# Stepwise editing of a minibinder against a Mut7-C RNAse domain-containing protein

The target was a Mut7-C RNAse domain-containing protein from Thermodesulfobacteriota.

Target sequence: MKGKRLAGDRTVGRLVKWLRMLGIPCALLAVKTPGDVPEDLLLLTRATSLAGPRTLLIPYEKPADQLRFVFKELPYLWEEIRPFTLCLLCNERLLEIAKEEVFGLVPEHVFRTQDKFRRCPRCGRIYWPGSHHKLMRKRLEQVLGCSLTAGQGGSAKRS

Starting binder sequence: QDEDFEEDFEEFEEFLEELIKEYREKFRKAKNKKEWDEFLIEFVEDVYDMFRQFIELLQIDNR

Predicted starting complex, target first:
């Protein structure tokens, strides 16, 4: 499964969100039959009718259990974690931008207190590690039992 | 579906409650009106960002 792009359907919507926050690209895909899954994709789904060679069936309802299951079944993803490096809307890698480029485009206290800014090359949205990122990082660390504050990204460190 | 919204909203509520607790502590420790006013502006801006992130999460589901 390494080398395939990940996708999820509506049965795992929150899982897709969490994977994107972990910096793992995951598309949204709606298909009616297993044969409709593109050859270069692995579909994450709870729908048993979509079982097939291009599908990973997720046997859990709760997103935390779904995420743990995905990392158990696809352990190479541990090395793919790059937290908060994707645009959550566009599923695109964010570009680091100079702090001077965001002057006047973000709240004043954010500009005074934040050093790292990123921008989506597709939609132009500016991201910074604010309160939501801090809280969500803590939540994901608790779910996965790891630290997500590694300096360079790329892989998570387990304790 | 509506269950995904409820779970997203519950997560938002948890995060908002934690943000409120953090700023309540800042307000309590403010030394003067100037510092209090600065914390209030920061709080409003952080709340706005929390709502912005929540709206983005709803757009991912394409409901």
């Amino acid at each position: 499964m390494k080398g395939k792009r990940l996708a999820g359907d509506r049965t795992v919507g929150r899982l897709v969100k969490w994977l994107r926050m972990l910096g793992i690209p995951c598309a949204l895909l709606a298909v009616k039959t297993p044969g409709d899954v593109p050859e270069d994709l692995l579909l994450l789904t709870r729908a048993t009718s979509l079982a097939g060679p291009r599908t990973l069936l997720i046997p859990y309802e709760k997103p935390a259990d779904q995420l743990r299951f995905v990392f158990k079944e696809l352990p190479y993803l541990w090395e793919e974690i790059r937290p908060f490096t994707l645009c959550l809307l566009c599923n695109e890698r964010l570009l680091e931008i100079a702090k001077e480029e965001v002057f006047g485009l973000v709240p004043e206290h954010v500009f005074r207190t934040q050093d790292k800014f990123r921008r989506c090359p597709r939609c132009g949205r500016i991201y910074w590690p604010g309160s939501h990122h801090k809280l969500m990082r803590k939540r994901l660390e608790q779910v996965l039992g790891c630290s997500l504050t590694a300096g360079q990204g790329g892989s998570a460190k387990r304790s | 579906q509506d269950e995904d919204f409820e779970e997203d909203f519950e997560e938002f509520e948890e995060f908002l409650e934690e943000l409120i607790k953090e700023y309540r502590e800042k307000f309590r420790k403010a030394k003067n009106k100037k510092e209090w006013d600065e914390f209030l502006i920061e709080f409003v801006e952080d709340v706005y960002d929390m709502f912005r992130q929540f709206i983005e999460l709803l757009q991912i589901d394409n409901r």

All structures were modeled, and the binding effects estimated from them have not been tested by experiment.

## Trial 1

Editing binder Asp61 to Tyr left predicted binding unchanged from the starting design, which remained the reference (the best design so far, on which each trial was built). Asp61, in helix 2, had no stable partner. Tyrosine lay against target Gly13 and made a backbone hydrogen bond to target Arg10, without evident benefit.

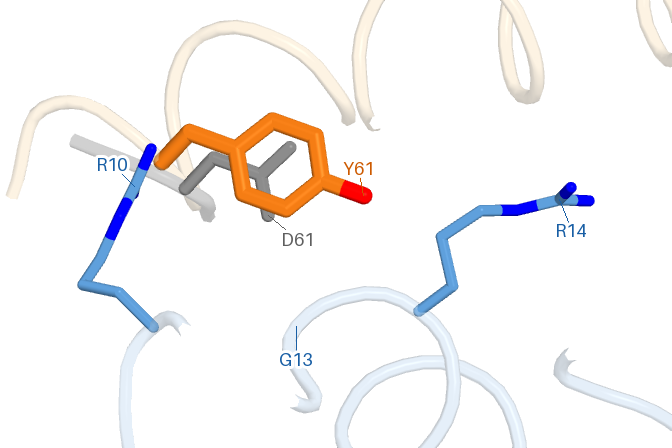
Binder Asp61 (gray) to Tyr (orange), with target Arg10, Gly13 and Arg14 (blue). Only one of the repeated predictions is pictured each time, with dashes for its possible hydrogen bonds; the text follows the consensus of the predictions, so the two can differ.

## Trial 2

Asp49 to Ser, Met50 to Ile, Arg52 to Lys and Gln53 to Asn together reduced predicted binding. In the reference, binder Met50 and Gln53 both rested against target His132. The variant could not be placed reliably, so neither a particular contact nor any one of these helix 2 edits could be blamed.

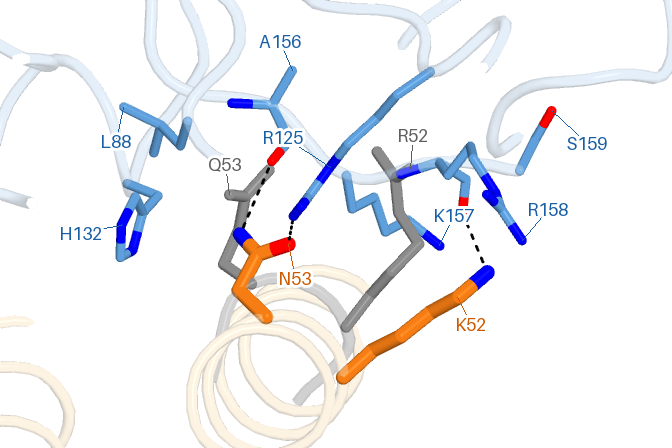
Binder Gln53 to Asn and Arg52 to Lys, with target residues including Leu88, Arg125 and His132.

## Trial 3

A variant combining Glu11 to Phe, Glu22 to Gly, Glu42 to Arg and Glu56 to Gln came out far behind in the prediction. The glutamates, spread over both helices, had formed salt bridges with target Arg14, Lys134, Arg112 and Arg125, respectively. No dependable binding arrangement emerged, plausibly because the binder no longer complemented this basic surface.

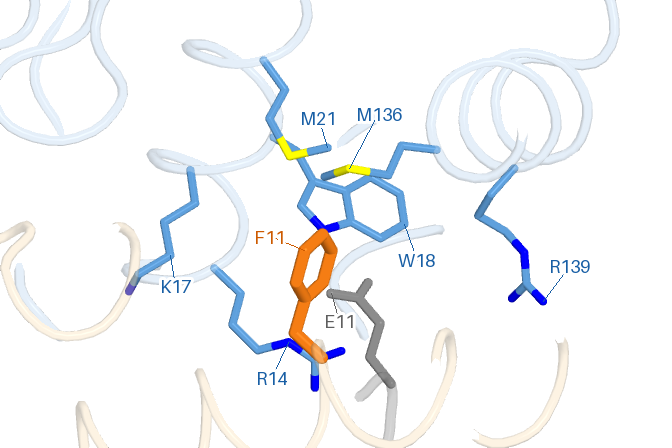
Binder Glu11 to Phe, with target residues including Arg14, Trp18 and Met136.

## Trial 4

On its own, Gln53 to Asn improved predicted binding and entered the reference. The amide, shorter by a methylene, still lay against target His132. Elsewhere, binder Asp4 and Glu7 gained contact with target Gly13 and Pro63, while binder Asp46 exchanged hydrogen bonds to target His109 and Ser131 for a backbone bond to Ser131. The shorter side chain may have let the helices settle differently, a benefit hidden among the other edits of trial 2.

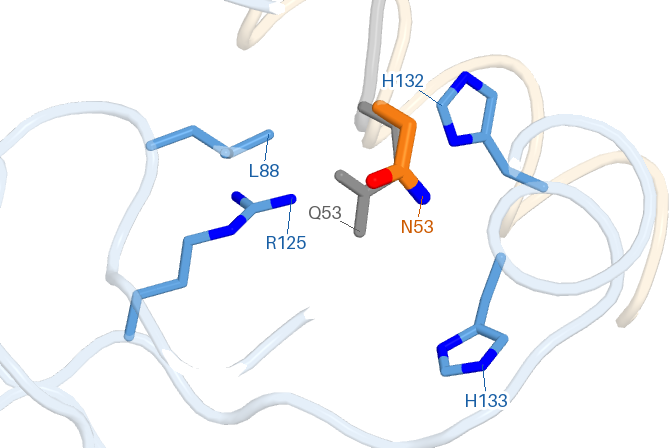
Binder Gln53 to Asn, with target Leu88, Arg125, His132 and His133.

## Trial 5

Predicted binding was unchanged by Ile41 to Tyr, and the edit was not kept. Both residues leaned on target His109 from helix 2, and tyrosine added a hydrogen bond to its backbone. That bond may have done little more than replace one with water.

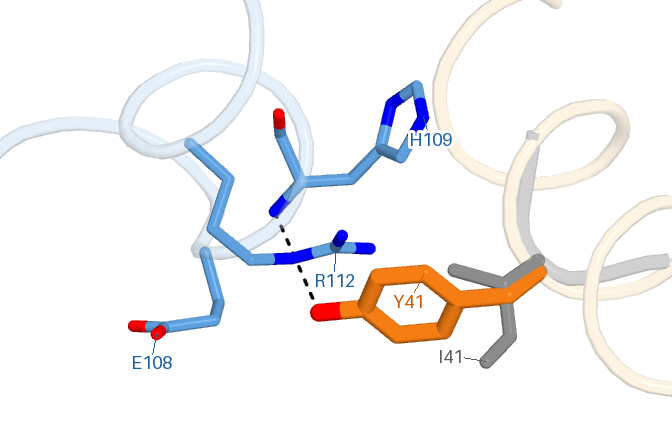
Binder Ile41 to Tyr, with target Glu108, His109 and Arg112.

## Trial 6

With Asp61 to Leu, predicted binding was reduced. In this reference, binder Asp61 formed a salt bridge with target Lys17, whereas leucine met only target Gly13. Binder Asp8 also lost its bridge to Lys17, although binder Glu11 gained one. The modest nonpolar contact apparently did not repay the lost charge pairing.

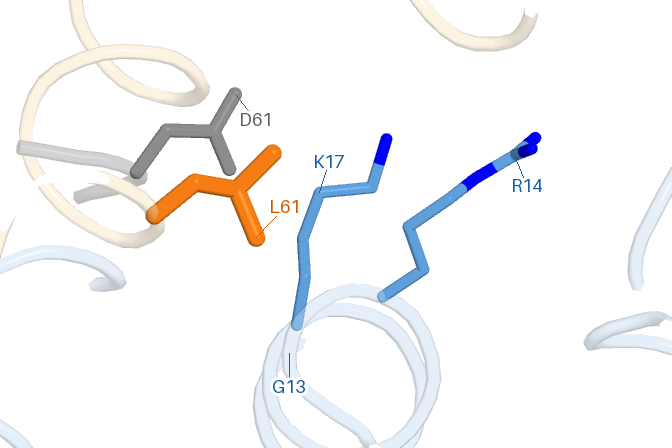
Binder Asp61 to Leu, with target Gly13, Arg14 and Lys17.

## Trial 7

Met50 to Leu came out ahead in the prediction and was carried forward. Methionine had reached from helix 2 to target Ser131, His132 and Leu135, while leucine touched only His132. Binder Glu7 gained a backbone hydrogen bond to target Arg14, but other helix 1 contacts disappeared. The contacts did not explain the gain, though the less flexible leucine may cost less to immobilize.

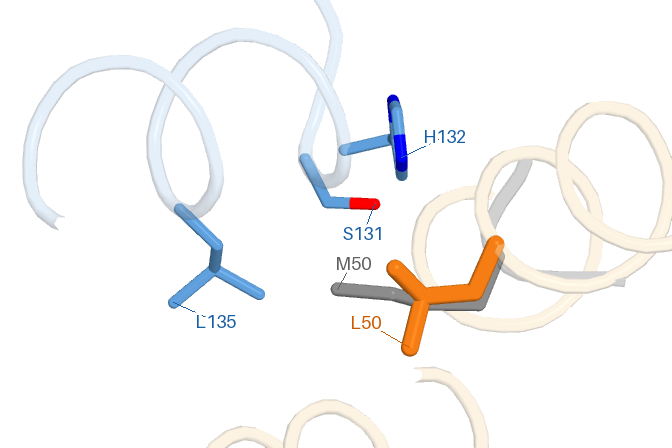
Binder Met50 to Leu, with target Ser131, His132 and Leu135.

## Trial 8

Repeated on the new reference, Asp61 to Leu left predicted binding unchanged and was not retained. The salt bridge to target Lys17 was again lost, but leucine now nestled against target Gly13, Lys17 and Leu28 and made a backbone hydrogen bond to target Arg10. This fuller fit may have supplied the compensation missing in trial 6.

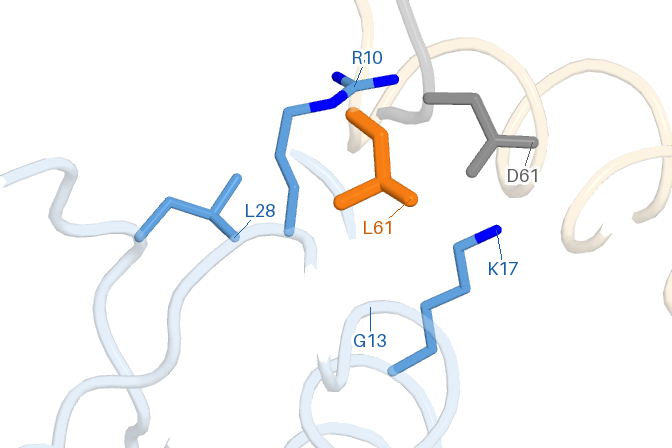
Binder Asp61 to Leu, with target Arg10, Gly13, Lys17 and Leu28.

## Trial 9

The helix 1 edit Phe15 to Trp reduced predicted binding. Phenylalanine had spanned target His132, Leu135, Met136 and Arg139, of which tryptophan retained only His132 and Met136. On helix 2, binder Ile41 and Tyr48 lost contact with target His109 and Trp128. The larger ring probably fitted this patch less well and disturbed the seating of the other helix.

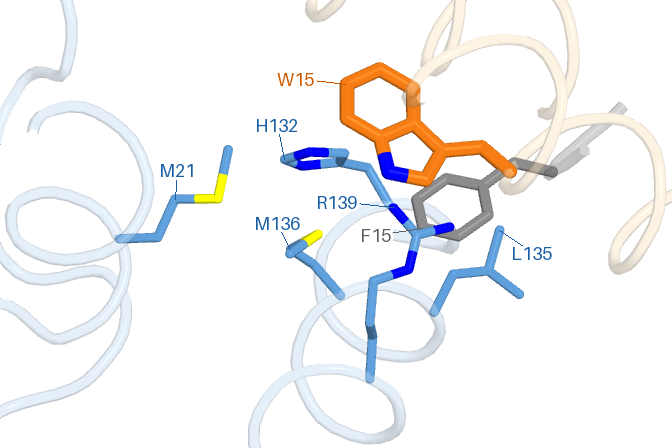
Binder Phe15 to Trp, with target Met21, His132, Leu135, Met136 and Arg139.

## Trial 10

Glu14 to Asp finished level with the reference in the prediction and was not adopted here. Either acid formed a salt bridge from helix 1 to target Arg139, suggesting that this pairing tolerated a shorter side chain.

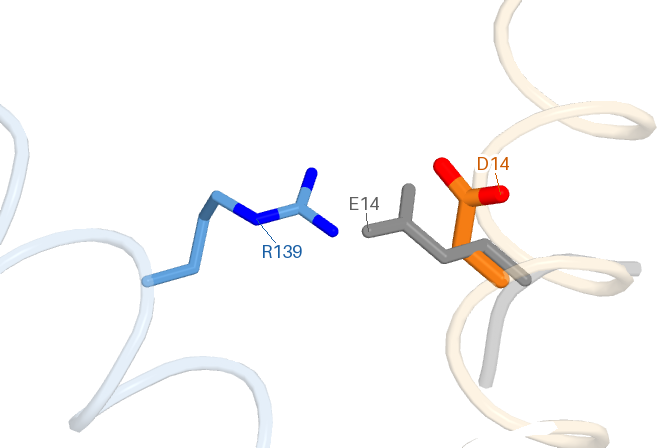
Binder Glu14 to Asp, with target Arg139.

## Trial 11

After Leu57 to Pro, the design fell behind in the prediction. Leucine had rested on target Lys17, whereas proline only grazed target Leu89. The binder shifted, separating its Phe15 from target His132 and its Asp8 from target Arg14. Proline lacks the amide hydrogen needed for helical hydrogen bonding and may have distorted helix 2.

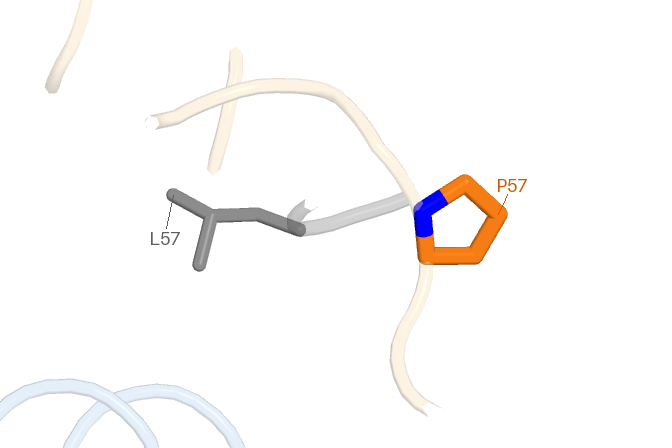
Binder Leu57 to Pro, with the earlier binder superimposed on the new pose and no target residue near enough to draw.

## Trial 12

Tyr48 to Ile made no appreciable difference to predicted binding, so tyrosine stayed. Its ring had lain against target Pro107 and Trp128, while isoleucine found no lasting partner. New hydrogen bonds from binder Asp49 and Asn53 to target Ser131 and His132 may have offset the loss.

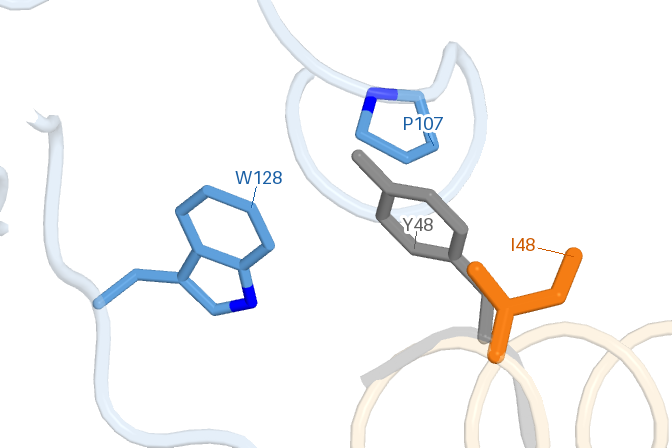
Binder Tyr48 to Ile, with target Pro107 and Trp128.

## Trial 13

Together, Glu14 to Asp, Ile41 to Gln, Glu45 to Ala and Leu57 to Glu improved predicted binding, and all four joined the reference. Binder Glu57 preserved the contact with target Lys17 and added a salt bridge to target Arg14. Binder Gln41 stayed against target His109 and hydrogen-bonded to target Arg112, which also gained a bridge from binder Glu38.

Binder Asp14 kept the pairing with target Arg139, while Ala45 gave up hydrogen bonds to target His109 and Val110 but still touched the histidine. Better pairing with the target's arginines was a plausible cause, but no edit could be credited individually.

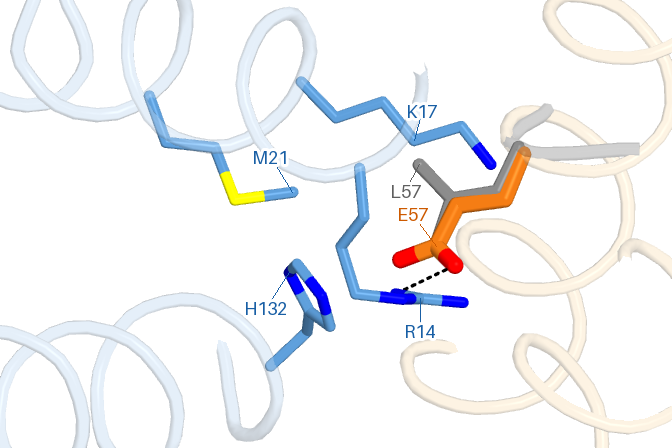
Binder Leu57 to Glu, with target Arg14, Lys17, Met21 and His132.

## Trial 14

Predicted binding was greatly reduced by Asn53 to Leu. Leucine, similar in size, still touched target His132 but could not reproduce asparagine's hydrogen bond to it. Binder Glu57 also lost its bridge to target Arg14, and binder Leu50 parted from target Ser131. The site appeared to need polarity as well as compactness.

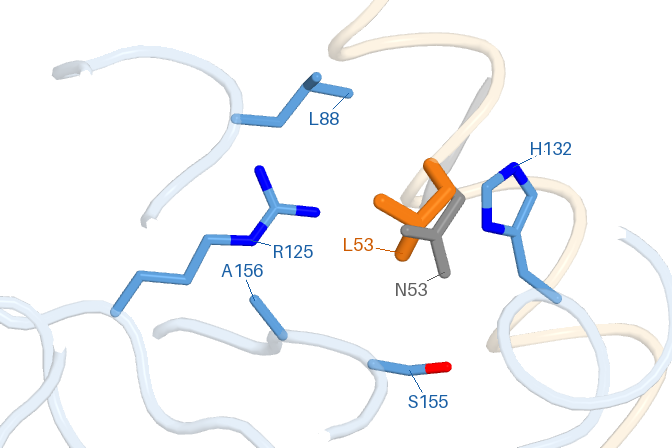
Binder Asn53 to Leu, with target residues including Leu88, Arg125 and His132.

## Trial 15

Gln59 to Ile came out behind in the prediction. Glutamine had only brushed target Leu89, and isoleucine made no persistent contact. The effect was probably indirect, since nearby binder Glu56 lost its contact with target Leu88 and its hydrogen bond to target Tyr127.

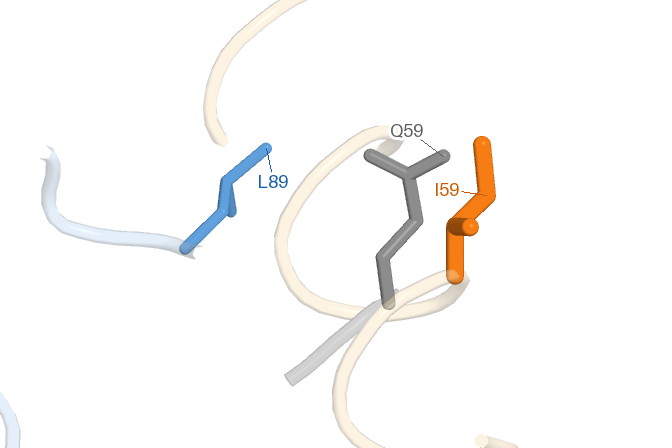
Binder Gln59 to Ile, with target Leu89.

## Trial 16

Combining Glu22 to Phe, Asp46 to Pro, Glu56 to Tyr and Glu57 to Lys sharply reduced predicted binding. These acids had engaged target Lys134, Ser131, Arg125 and Arg14, respectively, and the variant's position on the target was uncertain. Lost salt bridges, a proline within helix 2 and a lysine facing basic residues could each have contributed.

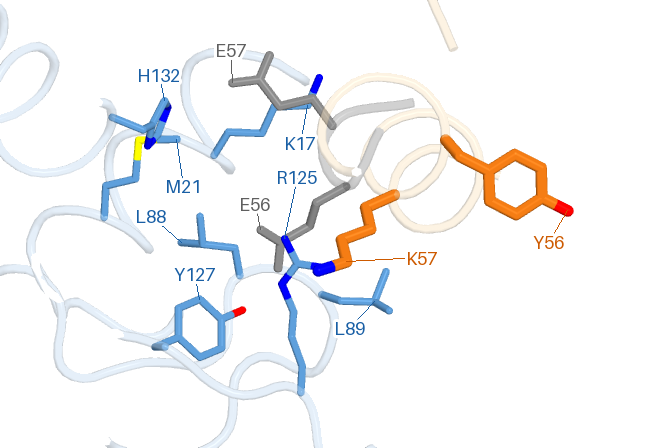
Binder Glu56 to Tyr and Glu57 to Lys, superimposed on the earlier pose, with target residues including Lys17, Leu88, Arg125 and Tyr127.

## Trial 17

With Glu7 to Tyr, Asp14 to Gln, Glu18 to Trp and Arg52 to Tyr, the design came out far behind in the prediction. Salt bridges to target Arg14 and Arg139 gave way to packing by binder Tyr7 and a hydrogen bond from binder Gln14. Binder Tyr52 still met target Trp128 but lacked the hydrogen bonds to target Arg125 and Ile126. Although binder Trp18 spread over target Leu135, Lys138 and Arg139, added packing apparently could not replace the polar interactions.

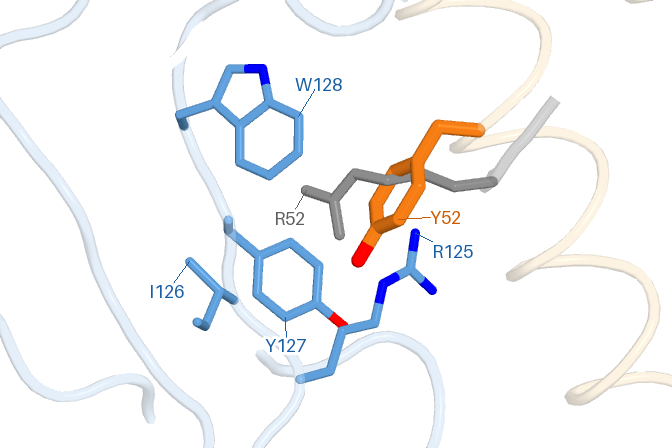
Binder Arg52 to Tyr, with target Arg125, Ile126, Tyr127 and Trp128.

## Trial 18

The single edit Glu38 to Leu greatly reduced predicted binding. The salt bridge to target Arg112 vanished, and leucine found no stable contact in return. Farther along helix 2, binder Arg52 lost its backbone bond to target Arg125 and binder Glu56 left target Leu88, suggesting that the bridge had helped position the helix.

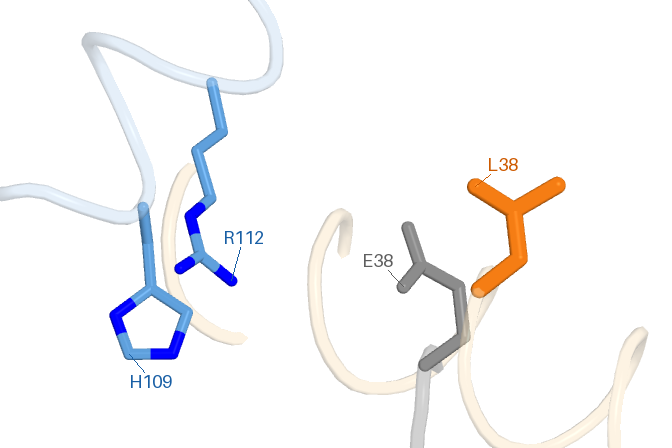
Binder Glu38 to Leu, with target His109 and Arg112.

## Final design and what the predictions favored

The best design came from trial 13 and stood far ahead of the start in the prediction. It carried Glu14 to Asp, Ile41 to Gln, Glu45 to Ala, Met50 to Leu, Gln53 to Asn and Leu57 to Glu.

Final binder sequence: QDEDFEEDFEEFEDFLEELIKEYREKFRKAKNKKEWDEFLQEFVADVYDLFRNFIEELQIDNR

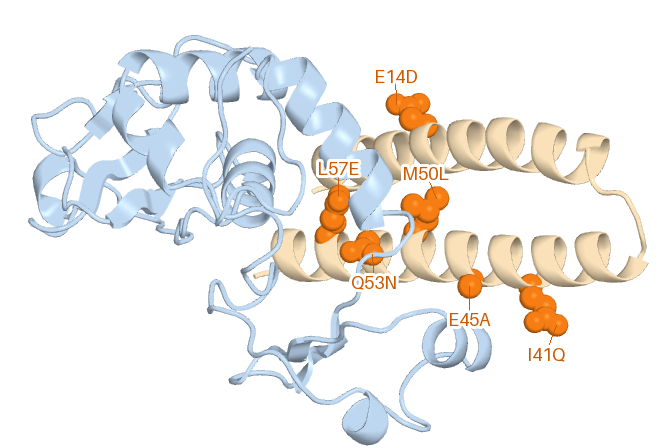
The final complex, with the target in pale blue, the binder in pale orange and side chains that differ from the start as orange spheres.

The predictions favored an acidic binder matched to the target's basic residues. Binder Glu7, Asp8, Glu11 and Glu57 paired with target Arg14, and binder Asp8 and Asp61 with target Lys17. Binder Asp14, Glu22, Glu38 and Glu56 paired with target Arg139, Lys134, Arg112 and Arg125, respectively. Among these acids, Glu38 had the strongest support from a single edit, and either acid served at position 14.

Around target His132, the preferred binder residues were Phe15 over tryptophan, Leu50 over methionine, and the short, polar Asn53 over glutamine or leucine. Binder positions 41 and 48 were more tolerant, and position 61 depended on context. The predictions argued against trading paired acids for hydrophobic or basic residues, placing proline within helix 2, or putting isoleucine at position 59. Additional contacts alone were no assurance of improved predicted binding.